Our target is Hypoxic response protein 1, a bacterial protein, and the chain we're working with is this: MDVKEIMTPNPEYLLATSTLSDAAKKMRELDTGFLPIGDRATDKLIGTITDRDIVICGLAAGKDLNTPVENVMHKGVFYCFENDDVRKASKYMRENQIRRLVVLNDDKKLTGVLSLGDIAVNCPEERIKGETLEEISKH

The site combines strands, a stretch of helix and the loops around them, with aromatic and aliphatic side chains lying alongside lysines and aspartates. Facing it is a nanobody of 116 residues, which starts out as follows: QLQLVESGGGLVQAGGSMRLSCAASGTISNYMVGWHRQAPGKQRELVAKIYFESIYYDDSVKGRFTISRDNTKNTVYLQMNSLKVEDTAVYYCAADEYPGGPFDYWGQGTQVTVSS

Predicted complex (target, then binder):
């Protein structure tokens, strides 16, 4: 099973100069708490931002909604490829405590996001691995 | 700036094997690293790439070439087996820290010539 079969398709990223307000609006439009951040000049993905980052690292830290996302974002991107085996991606996420991976095609272009939720809903075998010790102890 | 130096190229008979190395001037453990090749009169093409446990091979080399990485030496390898005359090309190592767009860093290339 390939990552592209279960990922959330979404080729959209925020520019690093977008504001926290822009990020929050885009998260609402896409019904997501996670957005990749890119640089228009290089077409590179340079970071990520979550709804929690906006609240905790933005507003709670005294920053206003006009603050650029680059001042709040996490630098760097955890990623995988569309044609990776979901089991390998799941293992990578578990071993590194990553909840989401940015997904790229063979041309290194953003095509979507893989979440633990996507795996849990669409790949019961990997969900069971995460729950196996708990279920064994109940029986 | 990160520098990449390829080595291991040369002349080999068809059916033979060769191992290319790409040595980096700094830590590349979190980089995507790719091997590309360019035959005379053709466009440069991706042959293989590696990012952590994610590995890609072009269909023309799948099953014959193996990409691997030694992070303690900051080196990426391309083991080439069952070489064919059509594998003759200059082989380039390339690396990115950030995904998307063109690769940021390129080596100068190493010539691989496969004779019949």
């Amino acid at each position: 099973m390939d990552v592209k079969e279960i990922m959330t398709p979404n080729p959209e990223y925020l520019l690093a100069t977008s504001t926290l307000s822009d990020a929050a609006k885009k998260m609402r439009e896409l019904d997501t708490g996670f957005l990749p951040i890119g640089d228009r000049a290089t077409d590179k993905l340079i970071g990520t931002i979550t709804d929690r980052d906006i609240v905790i690292c933005g507003l709670a830290a005294g920053k206003d909604l006009n603050t650029p996302v680059e001042n709040v974002m996490h630098k760097g991107v955890f990623y995988c490829f569309e044609n990776d085996d979901v089991r390998k991606a799941s293992k990578y996420m578990r071993e590194n405590q990553i909840r989401r991976l940015v997904v790229l095609n063979d041309d290194k272009k953003l095509t979507g996001v893989l979440s633990l939720g996507d795996i849990a809903v669409n790949c019961p075998e990997e969900r069971i691995k995460g729950e196996t010790l708990e279920e064994i102890s109940k029986h | 700036q990160l520098q990449l130096v390829e080595s291991g190229g040369g002349l080999v008979q068809a059916g033979g094997s060769m191992r290319l190395s790409c040595a980096a001037s700094g830590t590349i453990s979190n980089y995507m690293v790719g091997w590309h090749r360019q035959a005379p009169g053709k466009q440069r093409e991706l042959v293989a790439k590696i990012y952590f446990e994610s590995i890609y091979y072009d269909d023309s080399v799948k099953g014959r070439f193996t990409i691997s990485r030694d992070n303690t030496k900051n080196t990426v390898y391309l083991q080439m087996n069952s070489l064919k005359v059509e594998d003759t090309a200059v082989y380039y190592c390339a690396a990115d820290e950030y995904p998307g767009g063109p690769f940021d860093y390129w080596g100068q290339g190493t010539q691989v010539t496969v004779s019949s």

I number residues sequentially along each chain, without an antibody numbering scheme. Each step makes a mutation in the best design so far, which I'll call the incumbent. All the structures and binding effects are computed estimates, and it would take experiments to confirm them.

We begin in the binder's CDR3 with G100R. The glycine there makes a hydrogen bond through its backbone to the target's K44. Relative to the incumbent, G100R makes the predicted interaction weaker. The variant can't be placed reliably on the target, so I can only infer the reason: the loop may need glycine's small size or its unusual backbone freedom. We keep G100.

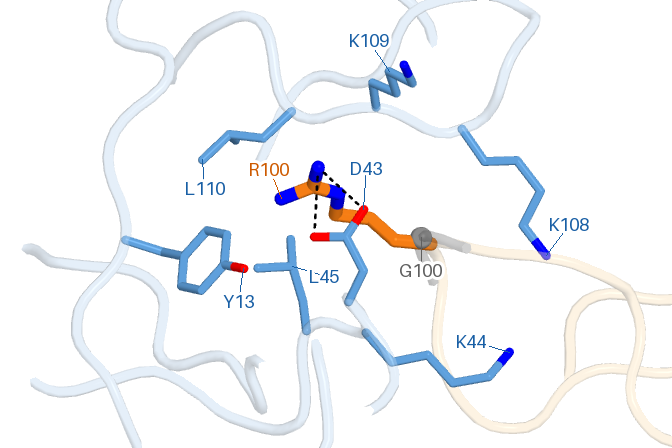
G100R is shown near the target's D43, K44 and K108, with the old side chain in gray, the new one in orange and target residues in blue. The close-ups each come from a single predicted structure, whose polar contacts are dashed; only those that persist from model to model count as bonds in the text.

Over in CDR2, Y51V replaces a tyrosine that rests against the target's Y79. Once it is introduced, the modelled interaction weakens. There is no trustworthy structure to inspect, but valine is short and branched, and it probably can't cover the surface that an aromatic ring does. The tyrosine stays.

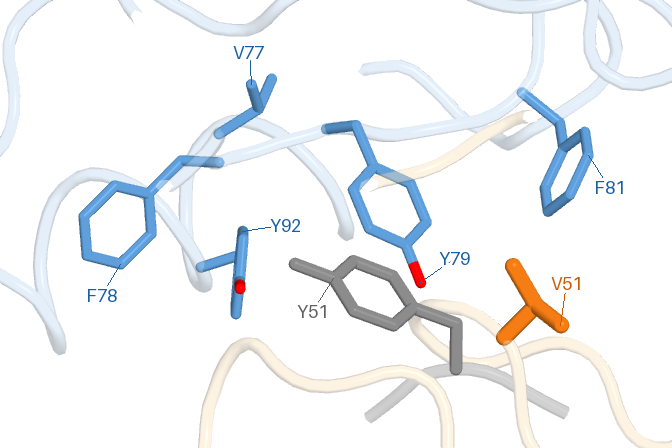
Here is Y51V, with the target's Y79, F81 and Y92.

Y51F takes that same tyrosine, with its contact to the target's Y79, and removes just the hydroxyl. If I had to sum up the prediction in a word, it'd be neutral. The phenylalanine still lies against Y79 and also meets the target's Y92. Taken with the valine result, this suggests that the ring matters more than the hydroxyl in this design. With nothing gained, the incumbent stands.

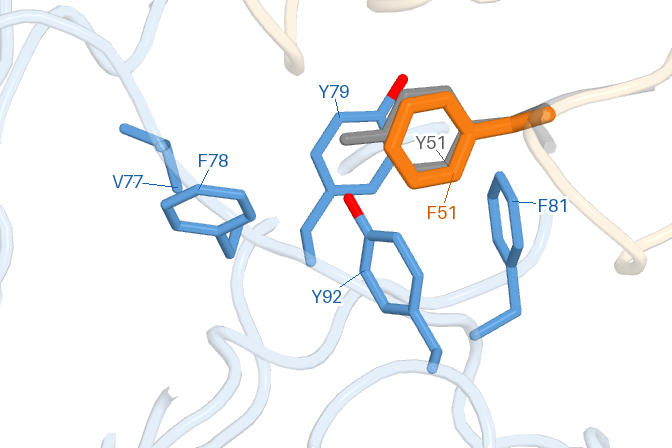
Y51F appears alongside target residues V77, Y79, F81 and Y92.

Back in CDR3, we have P99W. This proline touches the target's L45, V77 and Y79, and its backbone hydrogen bonds to the backbone of L45. Compared with the incumbent, P99W is expected to bind more weakly. Where the variant would sit is uncertain. My reading is that proline both shapes the loop and fits this hydrophobic patch, and a bulky tryptophan is unlikely to do the same. We stay with P99.

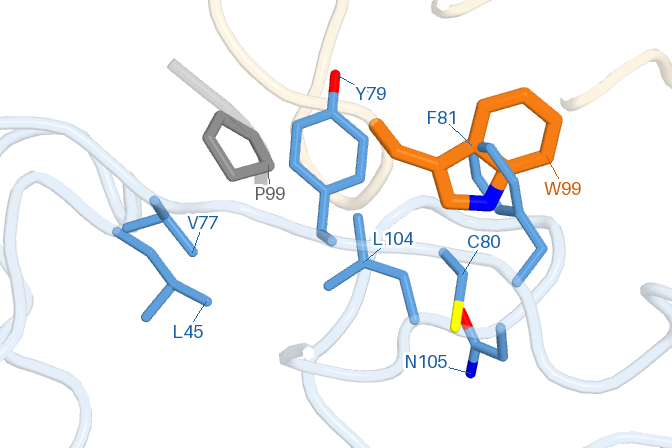
P99W is laid onto the incumbent's pose, among the target's L45, V77, Y79 and L104.

Further along CDR3, F103V changes a phenylalanine that only grazes the target's K108. With valine in place, the computed interaction weakens, and no dependable binding arrangement emerges. So faint a contact hardly explains the loss, though the ring may support the loop or cover space that valine leaves open. The mutation is dropped.

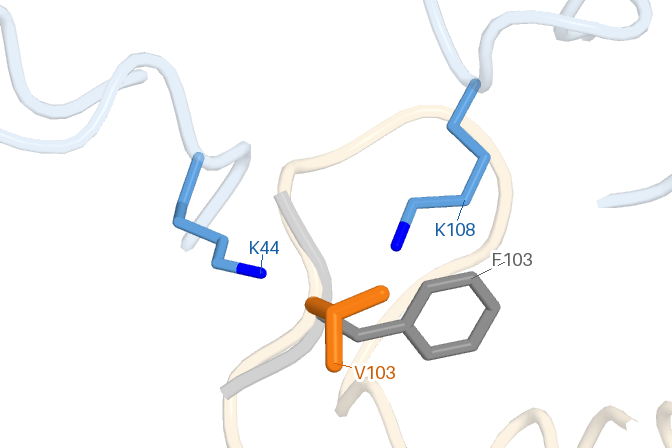
F103V is superimposed on the incumbent's pose, with the target's K44 and K108.

Next door, P102I replaces a CDR3 proline whose backbone hydrogen bonds to the target's K44. In a word, the predicted result is worse. I have no reliable contacts for the isoleucine. Proline restricts the backbone, however, so a plausible inference is that it holds this stretch in a shape that suits K44. P102 remains.

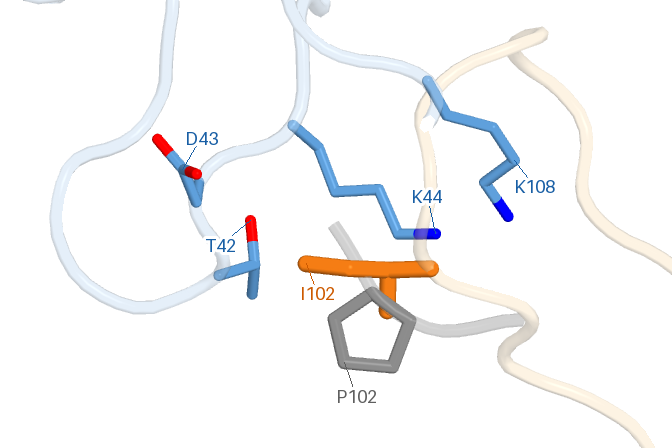
P102I is drawn on the incumbent's pose beside the target's T42, D43 and K44.

Now to CDR1 and M32Y. The methionine nestles against the target's Y79, F81 and K108. Relative to the incumbent, M32Y makes the modelled interaction weaker. The variant's placement is unresolved, but I suspect that a broad, rigid ring fits poorly where an aliphatic chain can settle between its neighbours. Our starting design is still the incumbent.

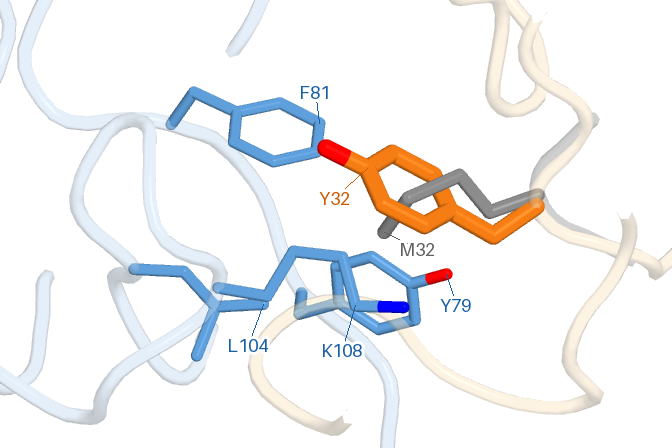
M32Y is overlaid on the incumbent's pose, with the target's Y79, F81 and K108.

The next step is F52L, in CDR2, where phenylalanine leans on Y92 in the target's helix. Once leucine is introduced, the predicted interaction strengthens. Leucine keeps the contact with Y92. Meanwhile, the binder's Y51 gains a contact with the target's F81, and the binder's E53 no longer sits close to the target's E95, which carries the same charge. The smaller side chain may let CDR2 settle with closer packing and less repulsion. This variant becomes the incumbent.

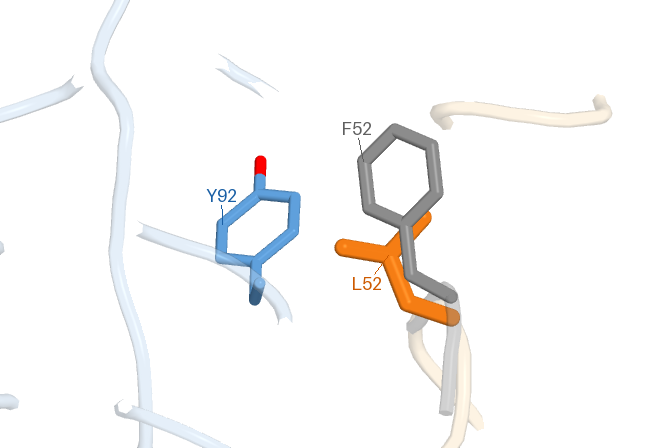
F52L is shown with the target's Y92.

With L52 carried forward, we take G100D. The CDR3 glycine, whose backbone we saw bonding to the target's K44, becomes an aspartate. My one-word summary of the calculation is worse. You might expect an acid to suit the nearby target lysines, yet no convincing complex appears. Since both a positive and a negative side chain lose here, the likelier problem is space or backbone geometry. Glycine keeps its place.

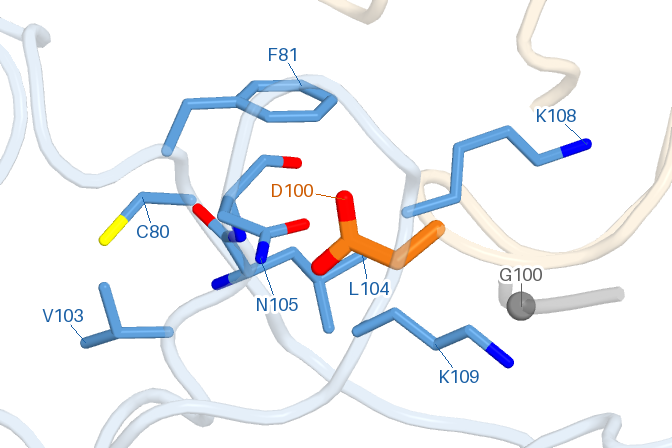
G100D is laid onto the incumbent's pose near the target's F81, L104, N105 and K108.

P99V puts a small hydrophobic residue in place of the CDR3 proline. In this incumbent, the proline contacts the target's L45, V77, Y79 and L104 and retains its backbone bond to L45. Against that design, P99V weakens the expected interaction. Its contacts can't be assigned with confidence. Valine is close to proline in size, so bulk alone is unlikely to explain both losses at this position, and the backbone constraint is the better candidate. We keep the proline.

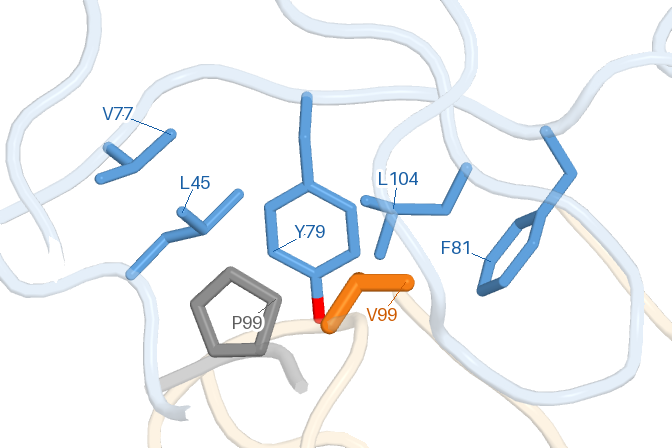
P99V is placed on the incumbent's pose, with the target's L45, V77, Y79 and L104.

Y98F removes the hydroxyl from a CDR3 tyrosine that lies against the target's K44 and G76. Once that change is made, the computed interaction weakens, and the binder's position becomes uncertain. The contacts don't explain this, as they include no hydrogen bond from that hydroxyl. Perhaps a polar tip simply suits these surroundings. Y98 is retained.

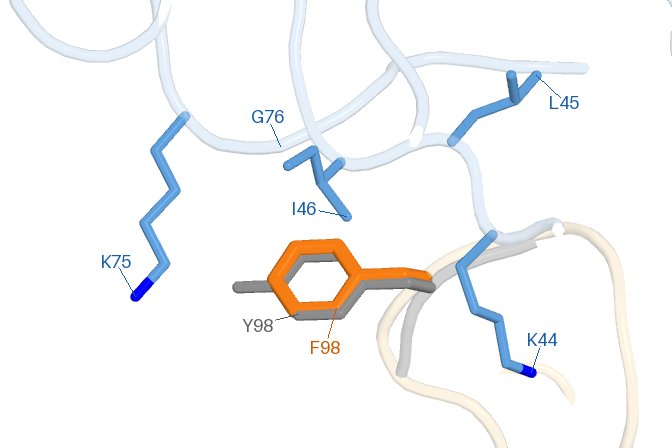
Y98F appears with the target's K44, L45, I46 and G76.

With P102F, an aromatic residue replaces the CDR3 proline whose backbone bonds to the target's K44. Summing up this prediction takes me two words: far worse. Again there is no dependable structure. As with isoleucine, the loop probably misses proline's constraint, and the larger ring may add crowding near the target's loop. The incumbent is unchanged.

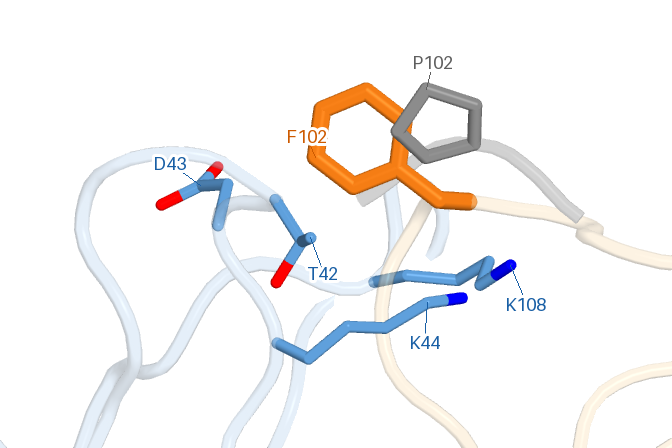
P102F is superimposed on the incumbent's pose, beside the target's T42, D43, K44 and K108.

F103W enlarges the CDR3 phenylalanine, which in this incumbent makes only glancing contact with the target's K44 and K108. Relative to the incumbent, F103W makes the predicted interaction much stronger. Tryptophan now packs against K108, and the binder's P102 reaches the target's T42. Some contacts go: the binder's Y98 leaves the target's G76, and its P99 stops packing against the target's L45 and L104. A lysine has a long hydrocarbon stem and a positive tip, both good partners for an indole ring, so the broader ring probably engages K108 in a way that phenylalanine can't. We carry W103 forward with L52.

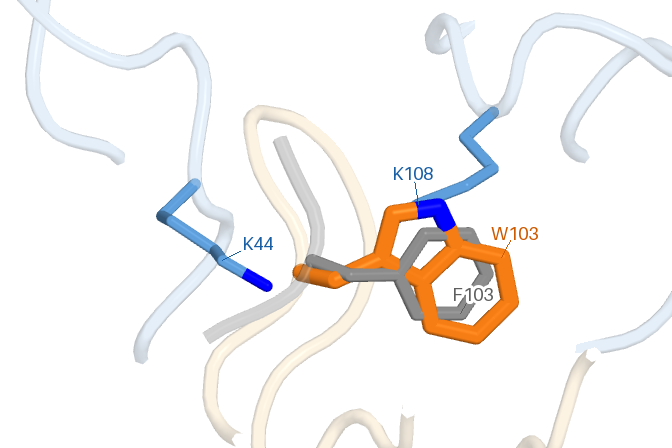
Here is F103W, with the target's K44 and K108.

In CDR1, M32L changes the methionine that touches the target's Y79, F81 and K108. With leucine introduced, the modelled interaction strengthens. Leucine keeps F81 and K108 but gives up Y79, while the binder's K49 gains a salt bridge to the target's D106. I infer that a compact aliphatic group fits here better than either the longer methionine or the bulkier tyrosine, perhaps allowing those charges to approach. L32 joins the incumbent.

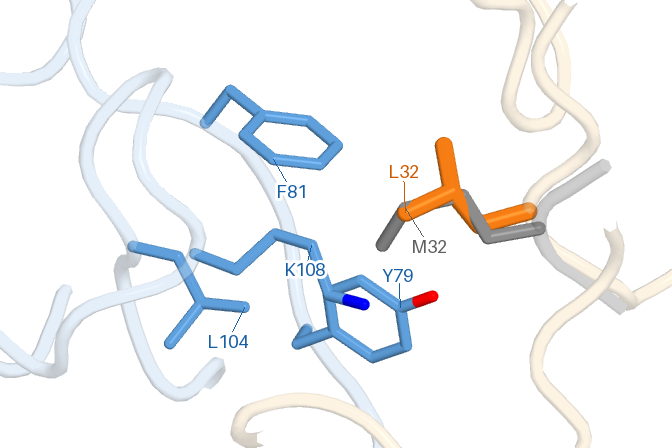
M32L is shown among the target's Y79, F81, L104 and K108.

W103L puts leucine in CDR3, replacing the tryptophan that rests on the target's K108. If I had to sum up the computed outcome, it'd be much worse. The variant has no reliable placement. Together with the valine result, this suggests that being hydrophobic isn't enough at this position, and that a broad aromatic face is what counts. The tryptophan stays.

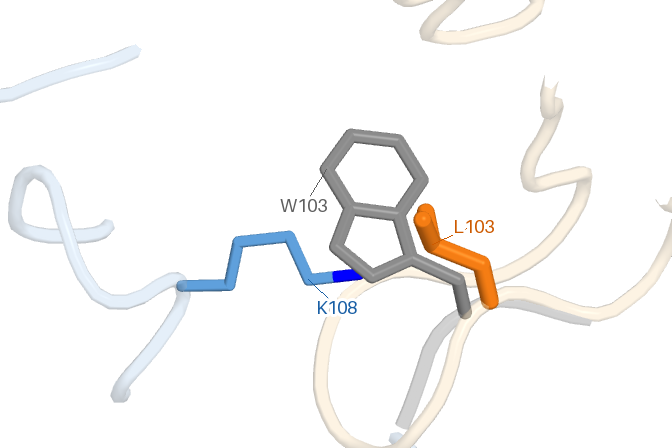
W103L is drawn with the target's K108.

The best design of the series therefore carries M32L, F52L and F103W. It is predicted to bind far better than the start, with a confidently modelled interface, and its sequence is this: QLQLVESGGGLVQAGGSMRLSCAASGTISNYLVGWHRQAPGKQRELVAKIYLESIYYDDSVKGRFTISRDNTKNTVYLQMNSLKVEDTAVYYCAADEYPGGPWDYWGQGTQVTVSS

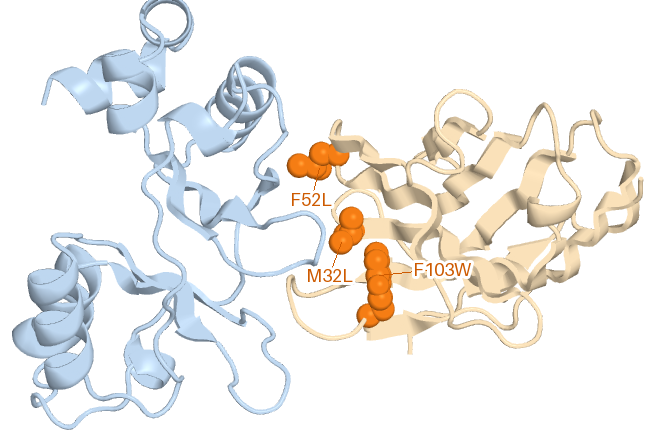
The whole final complex has the target in pale blue and the binder in pale orange, with orange spheres for the side chains changed by M32L, F52L and F103W.

So what does this target want from a binder? In CDR3, the predictions favor tryptophan at 103 against the target's K108, tyrosine at 98, and an intact proline and glycine stretch from 99 to 102, whose backbone bonds to the target's D43, K44, L45 and K108. In CDR1 and CDR2, they favor leucine at 32 against the target's F81 and K108, an aromatic ring at 51 against its Y79 and F81, and leucine at 52 against its Y92.

Around that core, the model pairs opposite charges: the binder's D96 and D104 with the target's K44, D96 also with its K108, E53 with its K91, and K49 with its D106. No step mutates those residues, so their individual worth is untested.

The predictions argue against replacing the binder's P99 or P102, adding a charged side chain at 100, removing the hydroxyl at 98, putting tyrosine at 32, or trading the rings at 51 and 103 for smaller aliphatic groups. They favor keeping the loop that presents its backbone to the target, and matching the size and shape of each hydrophobic side chain around it to the surface it meets.